User: The target is a PqqD family protein from a Clostridiaceae bacterium.

Target sequence: MRVNQNFVLRKIRDAYIIVPLGEAIKKANGIMVLNETGAYIFEVLQEEKGFEELVSCIMREYEVPLEIAKSDASDFLEELKTFGILMEEE

Starting minibinder: MSKEELIKKVKDVGDDIILLIIKRYILNNGFNYNIYKAFLELVLANDPENRKEEKMSAEEFEEKILERFKDDEEISKKLKEFVKLRKELRKLQ

Predicted starting complex, target first:
């Protein structure tokens, strides 16, 4: 799993937003506003990660139980898929 | 004010406008491509970490953004201040 390079993270005061670049601008129909955890996951996904590896990163950073980390990761990845932000791998 | 203070002020005013546009136009569920595009251009223009690849001059951008929001009195007022501050900053650089 990896974030599409046509999307970048920007911090505006205390808010984080995902900004489309280039051709992604033409396909965008909204913006995704992130909390700090979402911003962290977005940054981790700048490099290819498996789901279990992503969950491990969240647990190390935030001192949360495994099931909380799994739930948060799953929810966020689904939202990224809905916005077309995840790389389309075969 | 100092150059550093002016840089900070430009950033702050730009961020105020960005957040107001998000609240008023982006999150209200109405999609307007021209508003959305102008918003994204503002976000990138006000980002100190932008790659500095410029598609249009600072003056072109400023004219475009002022025209886009001319019918929104509050945003237009803030944009006029933003543009004024940006022009002052360019004179120091």
């Amino acid at each position: 799993m990896r974030v599409n390079q046509n999307f970048v993270l920007r911090k505006i005061r205390d808010a984080y937003i995902i900004v489309p670049l280039g051709e992604a601008i033409k396909k965008a129909n909204g913006i995704m506003v992130l909390n700090e955890t979402g911003a962290y996951i977005f940054e981790v996904l700048q490099e290819e990660k498996g789901f279990e590896e992503l969950v491990s990163c969240i647990m190390r950073e935030y001192e949360v139980p495994l099931e909380i980390a799994k739930s948060d990761a799953s929810d966020f990845l689904e939202e990224l898929k809905t916005f077309g932000i995840l790389m389309e791998e075969e | 004010m100092s150059k550093e203070e002016l840089i900070k002020k430009v950033k702050d005013v730009g961020d105020d406008i960005i957040l107001l546009i998000i609240k008023r136009y982006i999150l209200n569920n109405g999609f307007n491509y021209n508003i959305y595009k102008a918003f994204l251009e503002l976000v990138l223009a006000n980002d100190p970490e932008n790659r500095k690849e410029e598609k249009m001059s600072a003056e072109e951008f400023e004219e475009k953004i002022l025209e886009r929001f001319k019918d929104d009195e509050e945003i237009s007022k803030k944009l006029k201040e933003f543009v004024k501050l940006r022009k002052e900053l360019r004179k120091l650089q």

Reply: All structures and binding effects described here are computed predictions, not laboratory measurements.

User: What does p.Leu44Val do to the binder?

Reply: Predicted affinity is about the same. In the binder's second helix, Leu44 rests against target Val19 and Leu21, whereas the shorter valine finds no lasting partner. Binder Val43 also loses target Ile17, while binder Asp12 gains a salt bridge to target Arg13. The leucine's contacts seem dispensable. The starting design remains the reference, meaning the best design so far.

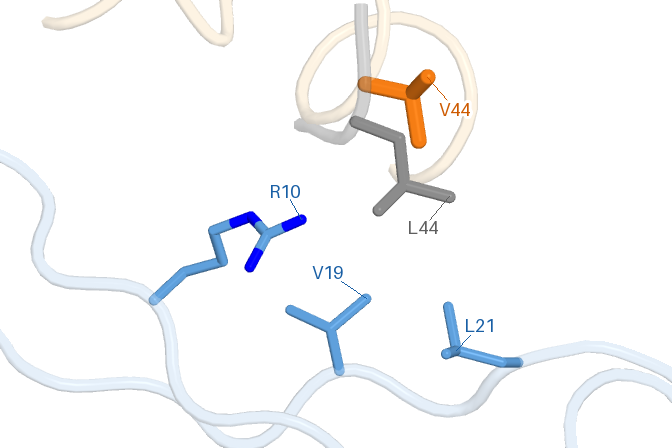
Binder edit p.Leu44Val, with the old side chain gray, the new one orange, and target Arg10, Val19 and Leu21 blue. Here and below, any dashes link polar atoms that lie close in one sampled model; the text counts only contacts that most of the models share.

User: What about p.Asp16Ser + p.Leu44Ile?

Reply: By the model, this mutant is about as likely to bind, so the reference stays. In the binder's first helix, Ser16 only grazes target Arg13, where aspartate forms a salt bridge. Binder Ile44 trades target Val19 and Leu21 for a faint touch on Ile25, and binder Phe31 adds target Gly30. Neither original side chain appears essential.

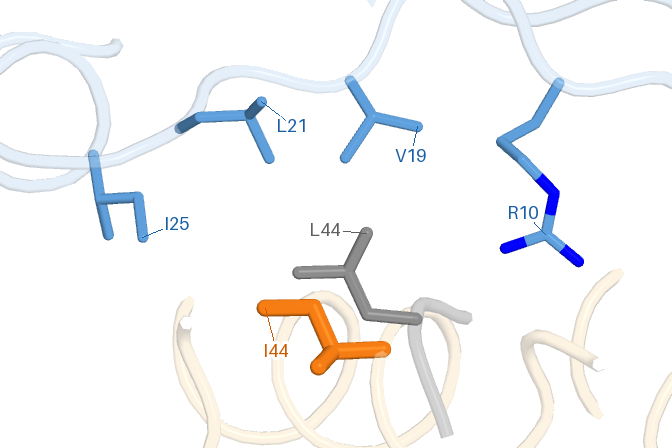
Binder edit p.Leu44Ile beside target Arg10, Val19, Leu21 and Ile25.

User: And p.Asp16Tyr?

Reply: Predicted affinity hardly moves, and the edit is not kept. Binder Tyr16 lies against target Arg13 in place of the salt bridge. Aromatic rings can pack well against arginine, but since serine is also tolerated, this position may simply contribute little.

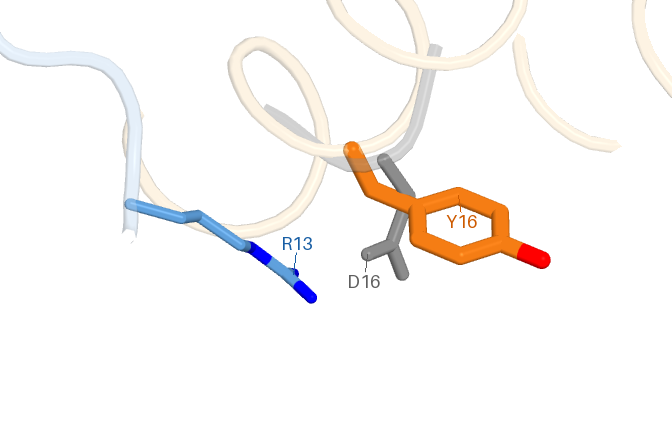
Binder edit p.Asp16Tyr with target Arg13.

User: How does p.Ile26Phe fare?

Reply: Predicted affinity is higher, and this mutant becomes the reference. Phe26, in the binder's first helix, keeps isoleucine's contact with target Ile31 and adds a hydrogen bond between their backbones. Binder Ile22, Phe31 and Tyr33 pick up target Ile17, Gly30 and Ile25, respectively, although binder Tyr36 lets go of target Ala28 and Gly30. The larger ring may settle the binder better against this hydrophobic surface.

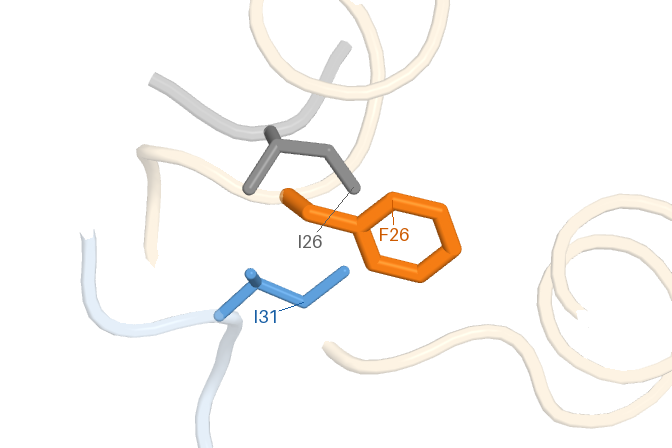
Binder edit p.Ile26Phe next to target Ile31.

User: What happens with p.Asn50Leu?

Reply: The model makes this mutant more likely to bind, so the edit is carried forward. Asn50, in a binder loop, has no stable target contact, while leucine reaches target Val8 and Arg10. A nonpolar side chain plausibly suits both the valine and the arginine's hydrocarbon stem. Binder Tyr36 also regains target Ala28 and Gly30 and hydrogen bonds to the backbone of target Ile25. Some contacts disappear, including the backbone bond of binder Phe26, which therefore seems unnecessary.

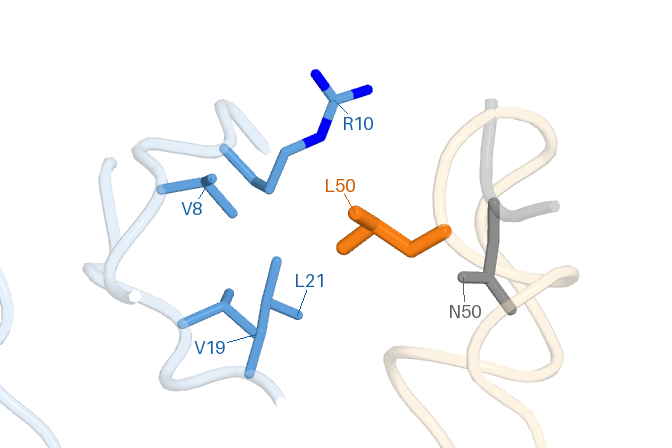
Binder edit p.Asn50Leu, with the old binder overlaid on the new pose, near target Val8, Arg10, Val19 and Leu21.

User: What comes of p.Phe31Leu + p.Leu44Tyr?

Reply: There is no clear change in predicted affinity, and neither edit is kept. Binder loop residue Phe31 sits against target Asn29 and Gly30, while leucine only skims Ala28 and Gly30. Binder Leu44 just brushes target Leu21 in the reference, whereas tyrosine meets target Val19 and Ile25 and hydrogen bonds to the Pro20 backbone. A loss and a gain may cancel, but the pair cannot establish that.

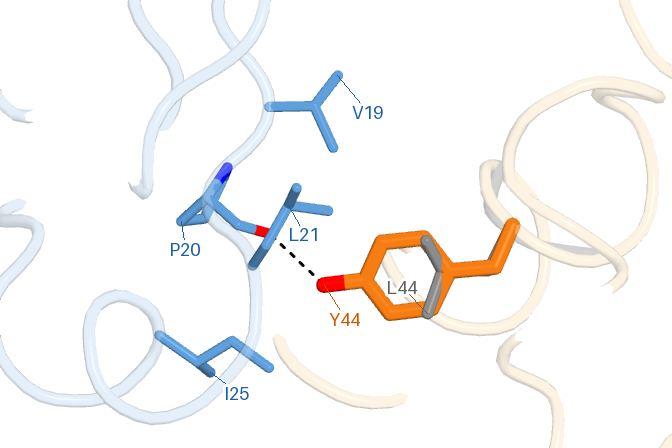
Binder edit p.Leu44Tyr among target Val19, Pro20, Leu21 and Ile25.

User: And p.Asp12Asn + p.Val43Ala?

Reply: Predicted affinity is lower, so the reference stands. In the binder's first helix, Asn12 preserves the backbone hydrogen bond to target Arg13 and adds another hydrogen bond to it. In the second helix, Val43 contacts target Ile17 and Val19, and alanine holds neither. Lost hydrophobic packing is the likelier cause, though the edits are not separated.

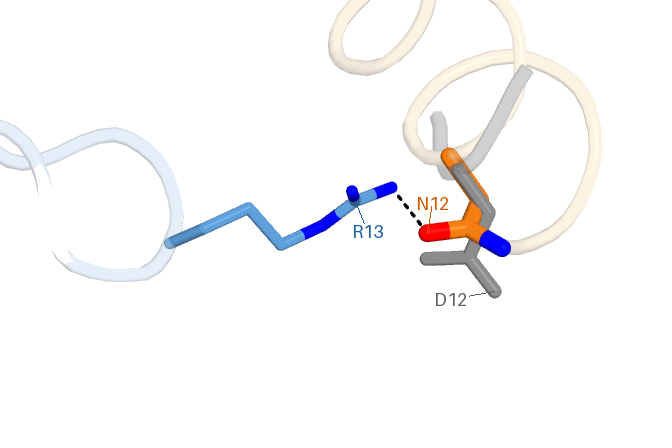
Binder edit p.Asp12Asn beside target Arg13.

User: What does p.Phe39Tyr do?

Reply: It leaves predicted affinity essentially level and is not adopted. Phe39, in the binder's second helix, touches target Ile17 and Ile31, while tyrosine keeps only Ile31. Binder Ile22 gains target Ile31, and binder Tyr36 loses its bond to target Ile25 and its contact with Gly30. The added hydroxyl seems tolerated without a net benefit.

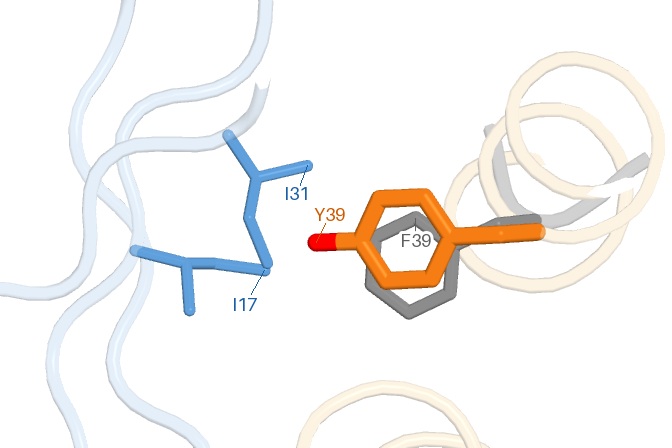
Binder edit p.Phe39Tyr with target Ile17 and Ile31.

User: How about p.Phe26Trp?

Reply: This mutant is less likely to bind, by the model, and binder Phe26 stays. Both rings contact target Ile31, so the contacts do not explain the drop. With phenylalanine ahead of both isoleucine and tryptophan, the site may prefer a ring of moderate size.

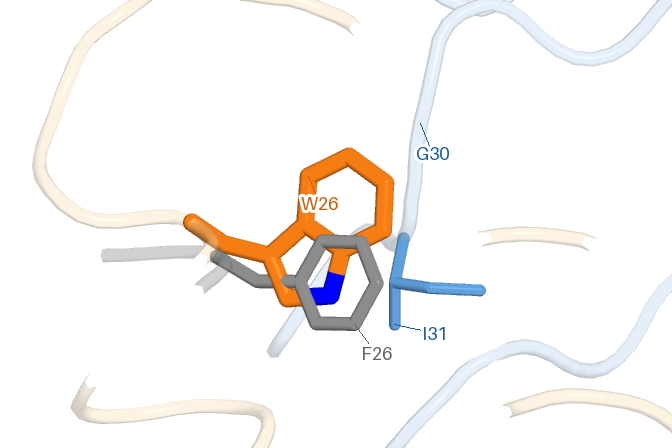
Binder edit p.Phe26Trp near target Gly30 and Ile31.

User: What is the result of p.Phe39Tyr + p.Leu40Ile?

Reply: The pair has higher predicted affinity, and both edits enter the reference. Binder Tyr39 again keeps target Ile31 and gives up Ile17. Its helix neighbour Ile40 contacts target Pro20 and Ile25, just as leucine does. Binder Ile22 gains target Ile31 and binder Phe31 gains target Ala28, while binder Tyr36 loses target Gly30. Since p.Phe39Tyr alone is neutral, isoleucine's different branching may improve the fit, either by itself or together with the tyrosine.

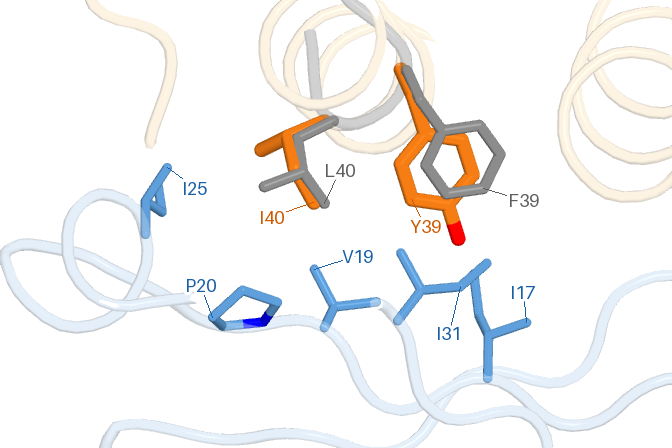
Binder edits p.Phe39Tyr + p.Leu40Ile with target Ile17, Val19, Pro20, Ile25 and Ile31.

User: And p.Asp16Gln + p.Tyr39Ser?

Reply: Binding is less likely in the model, and the pair is dropped. Binder Gln16 touches target Arg13 without the salt bridge, and binder Ser39 scarcely reaches target Ile31. Binder Asp12 also loses its backbone bond to target Arg13, and new packing elsewhere does not compensate. Given the earlier tolerance at binder position 16, the missing ring is the stronger suspect, though it is not isolated here.

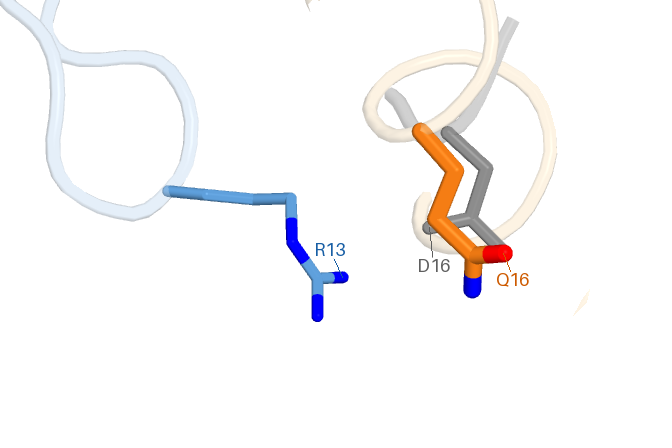
Binder edit p.Asp16Gln next to target Arg13.

User: What does p.Asp47Glu change?

Reply: Predicted affinity is lower, so the binder keeps Asp47. Glutamate retains this loop position's salt bridge to target Arg10 and also packs against it. However, binder Glu49 loses its own bridge to that arginine, and binder Leu50 loses target Val19. The longer side chain may displace its loop neighbours despite carrying the same charge.

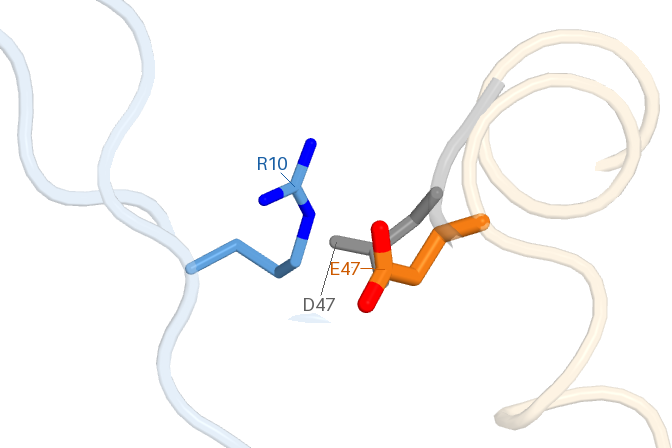
Binder edit p.Asp47Glu with target Arg10.

User: How does p.Phe31Lys turn out?

Reply: The model rates it less likely to bind, leaving the reference unchanged. Binder Phe31 covers Ala28, Asn29 and Gly30 in a target loop, while lysine makes only glancing contact with Asn29. A flexible, charged chain is probably a poor substitute for a broad nonpolar surface here.

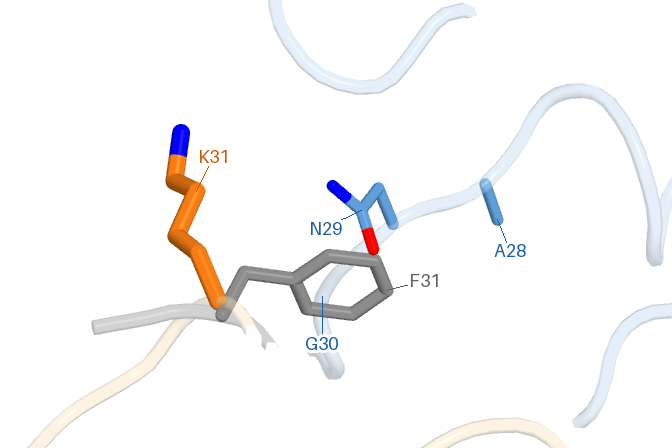
Binder edit p.Phe31Lys beside target Ala28, Asn29 and Gly30.

User: What about p.Ile18Glu + p.Leu19Lys?

Reply: Predicted affinity is far lower, and neither edit is retained. In the reference's first helix, Ile18 and Leu19 both press against target Ile12, and Leu19 also meets target Arg13. The mutant cannot be placed reliably on the target, so its contacts are unknown. Putting charges into this hydrophobic patch probably disrupts it, although either edit or both could be responsible.

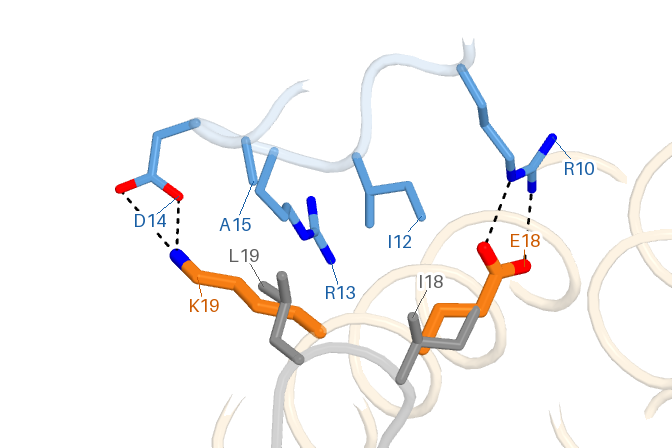
Binder edits p.Ile18Glu + p.Leu19Lys with target Arg10, Ile12, Arg13, Asp14 and Ala15.

User: And p.Tyr36Phe?

Reply: Predicted affinity is much the same, so the reference holds. Tyr36, in the binder's second helix, contacts target Ile25, Ala28 and Ile31 and hydrogen bonds to the Ile25 backbone. Phenylalanine loses the bond but keeps the packing and adds target Pro20. Elsewhere, binder Tyr33 gains target Lys26 and binder Leu50 loses target Val19. The ring seems to matter more than its hydroxyl.

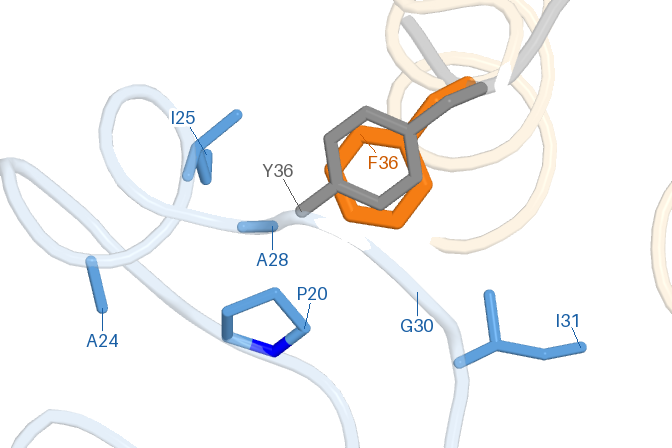
Binder edit p.Tyr36Phe among target Pro20, Ala24, Ile25, Ala28, Gly30 and Ile31.

User: What happens with p.Tyr39Val?

Reply: This mutant has lower predicted affinity and is set aside. Binder Val39 still touches target Ile31, but binder Phe31 loses target Ala28. New contacts, including a salt bridge from binder Asp12 to target Arg13, do not rescue it. The contacts give no clear cause, but the results with phenylalanine, tyrosine, serine and valine together suggest a need for aromatic bulk.

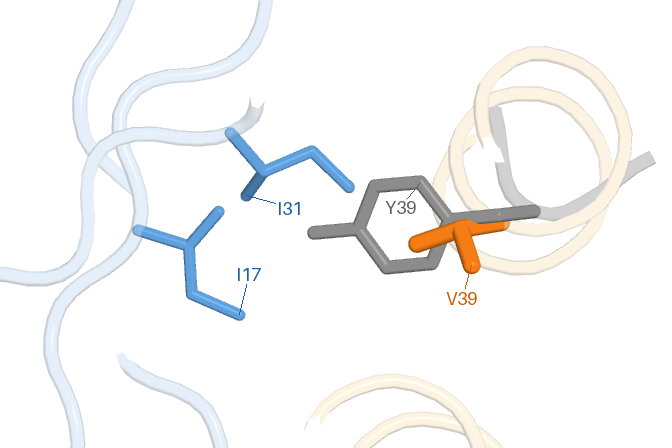
Binder edit p.Tyr39Val near target Ile17 and Ile31.

User: How does p.Tyr36Arg fare?

Reply: By the model, it is far less likely to bind, and binder Tyr36 stays. Arginine hydrogen bonds to the backbones of target Ile25, Ala28 and Gly30 and lies against the latter two, but loses tyrosine's packing with target Ile25 and Ile31. As phenylalanine is tolerated without any such bond, hydrophobic coverage appears to be worth more here than extra hydrogen bonds.

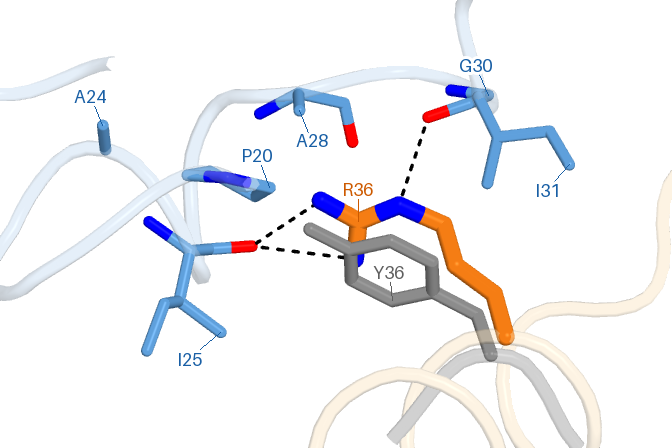
Binder edit p.Tyr36Arg with target Pro20, Ala24, Ile25, Ala28, Gly30 and Ile31.

User: Which design is best overall?

Reply: The one carrying p.Ile26Phe + p.Phe39Tyr + p.Leu40Ile + p.Asn50Leu. Its predicted affinity is far higher than the starting design's, and its interface is modelled with confidence.

Final sequence: MSKEELIKKVKDVGDDIILLIIKRYFLNNGFNYNIYKAYIELVLANDPELRKEEKMSAEEFEEKILERFKDDEEISKKLKEFVKLRKELRKLQ

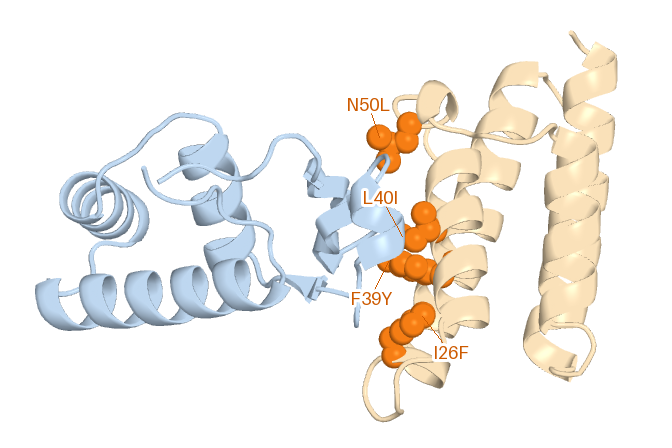
The whole final complex, with the target pale blue, the binder pale orange, and side chains that differ from the start as orange spheres.

User: What does this target want from a binder?

Reply: The predictions favor well-fitted hydrophobic packing. Around target Ile31, they favor aromatic binder residues: phenylalanine at 26, and phenylalanine or tyrosine at 36 and 39. Binder Phe31 covers the target loop from Ala28 to Gly30.

Aliphatic side chains suit the other patches: binder Ile18 and Leu19 on target Ile12, binder Ile40 (alongside Tyr39) on target Pro20 and Ile25, binder Val43 on target Ile17 and Val19, and binder Leu50 on target Val8, Arg10 and Val19. Binder Asp47 and Glu49 supply negative charge for target Arg10, while binder positions 16 and 44 appear permissive.

In the binder, the predictions argue against tryptophan at 26, lysine at 31, arginine at 36, small residues at 39 and glutamate at 47. Paired edits also caution against charges at 18 and 19 and alanine at 43. Above all, they favor preserving nonpolar packing over trading it for hydrogen bonds.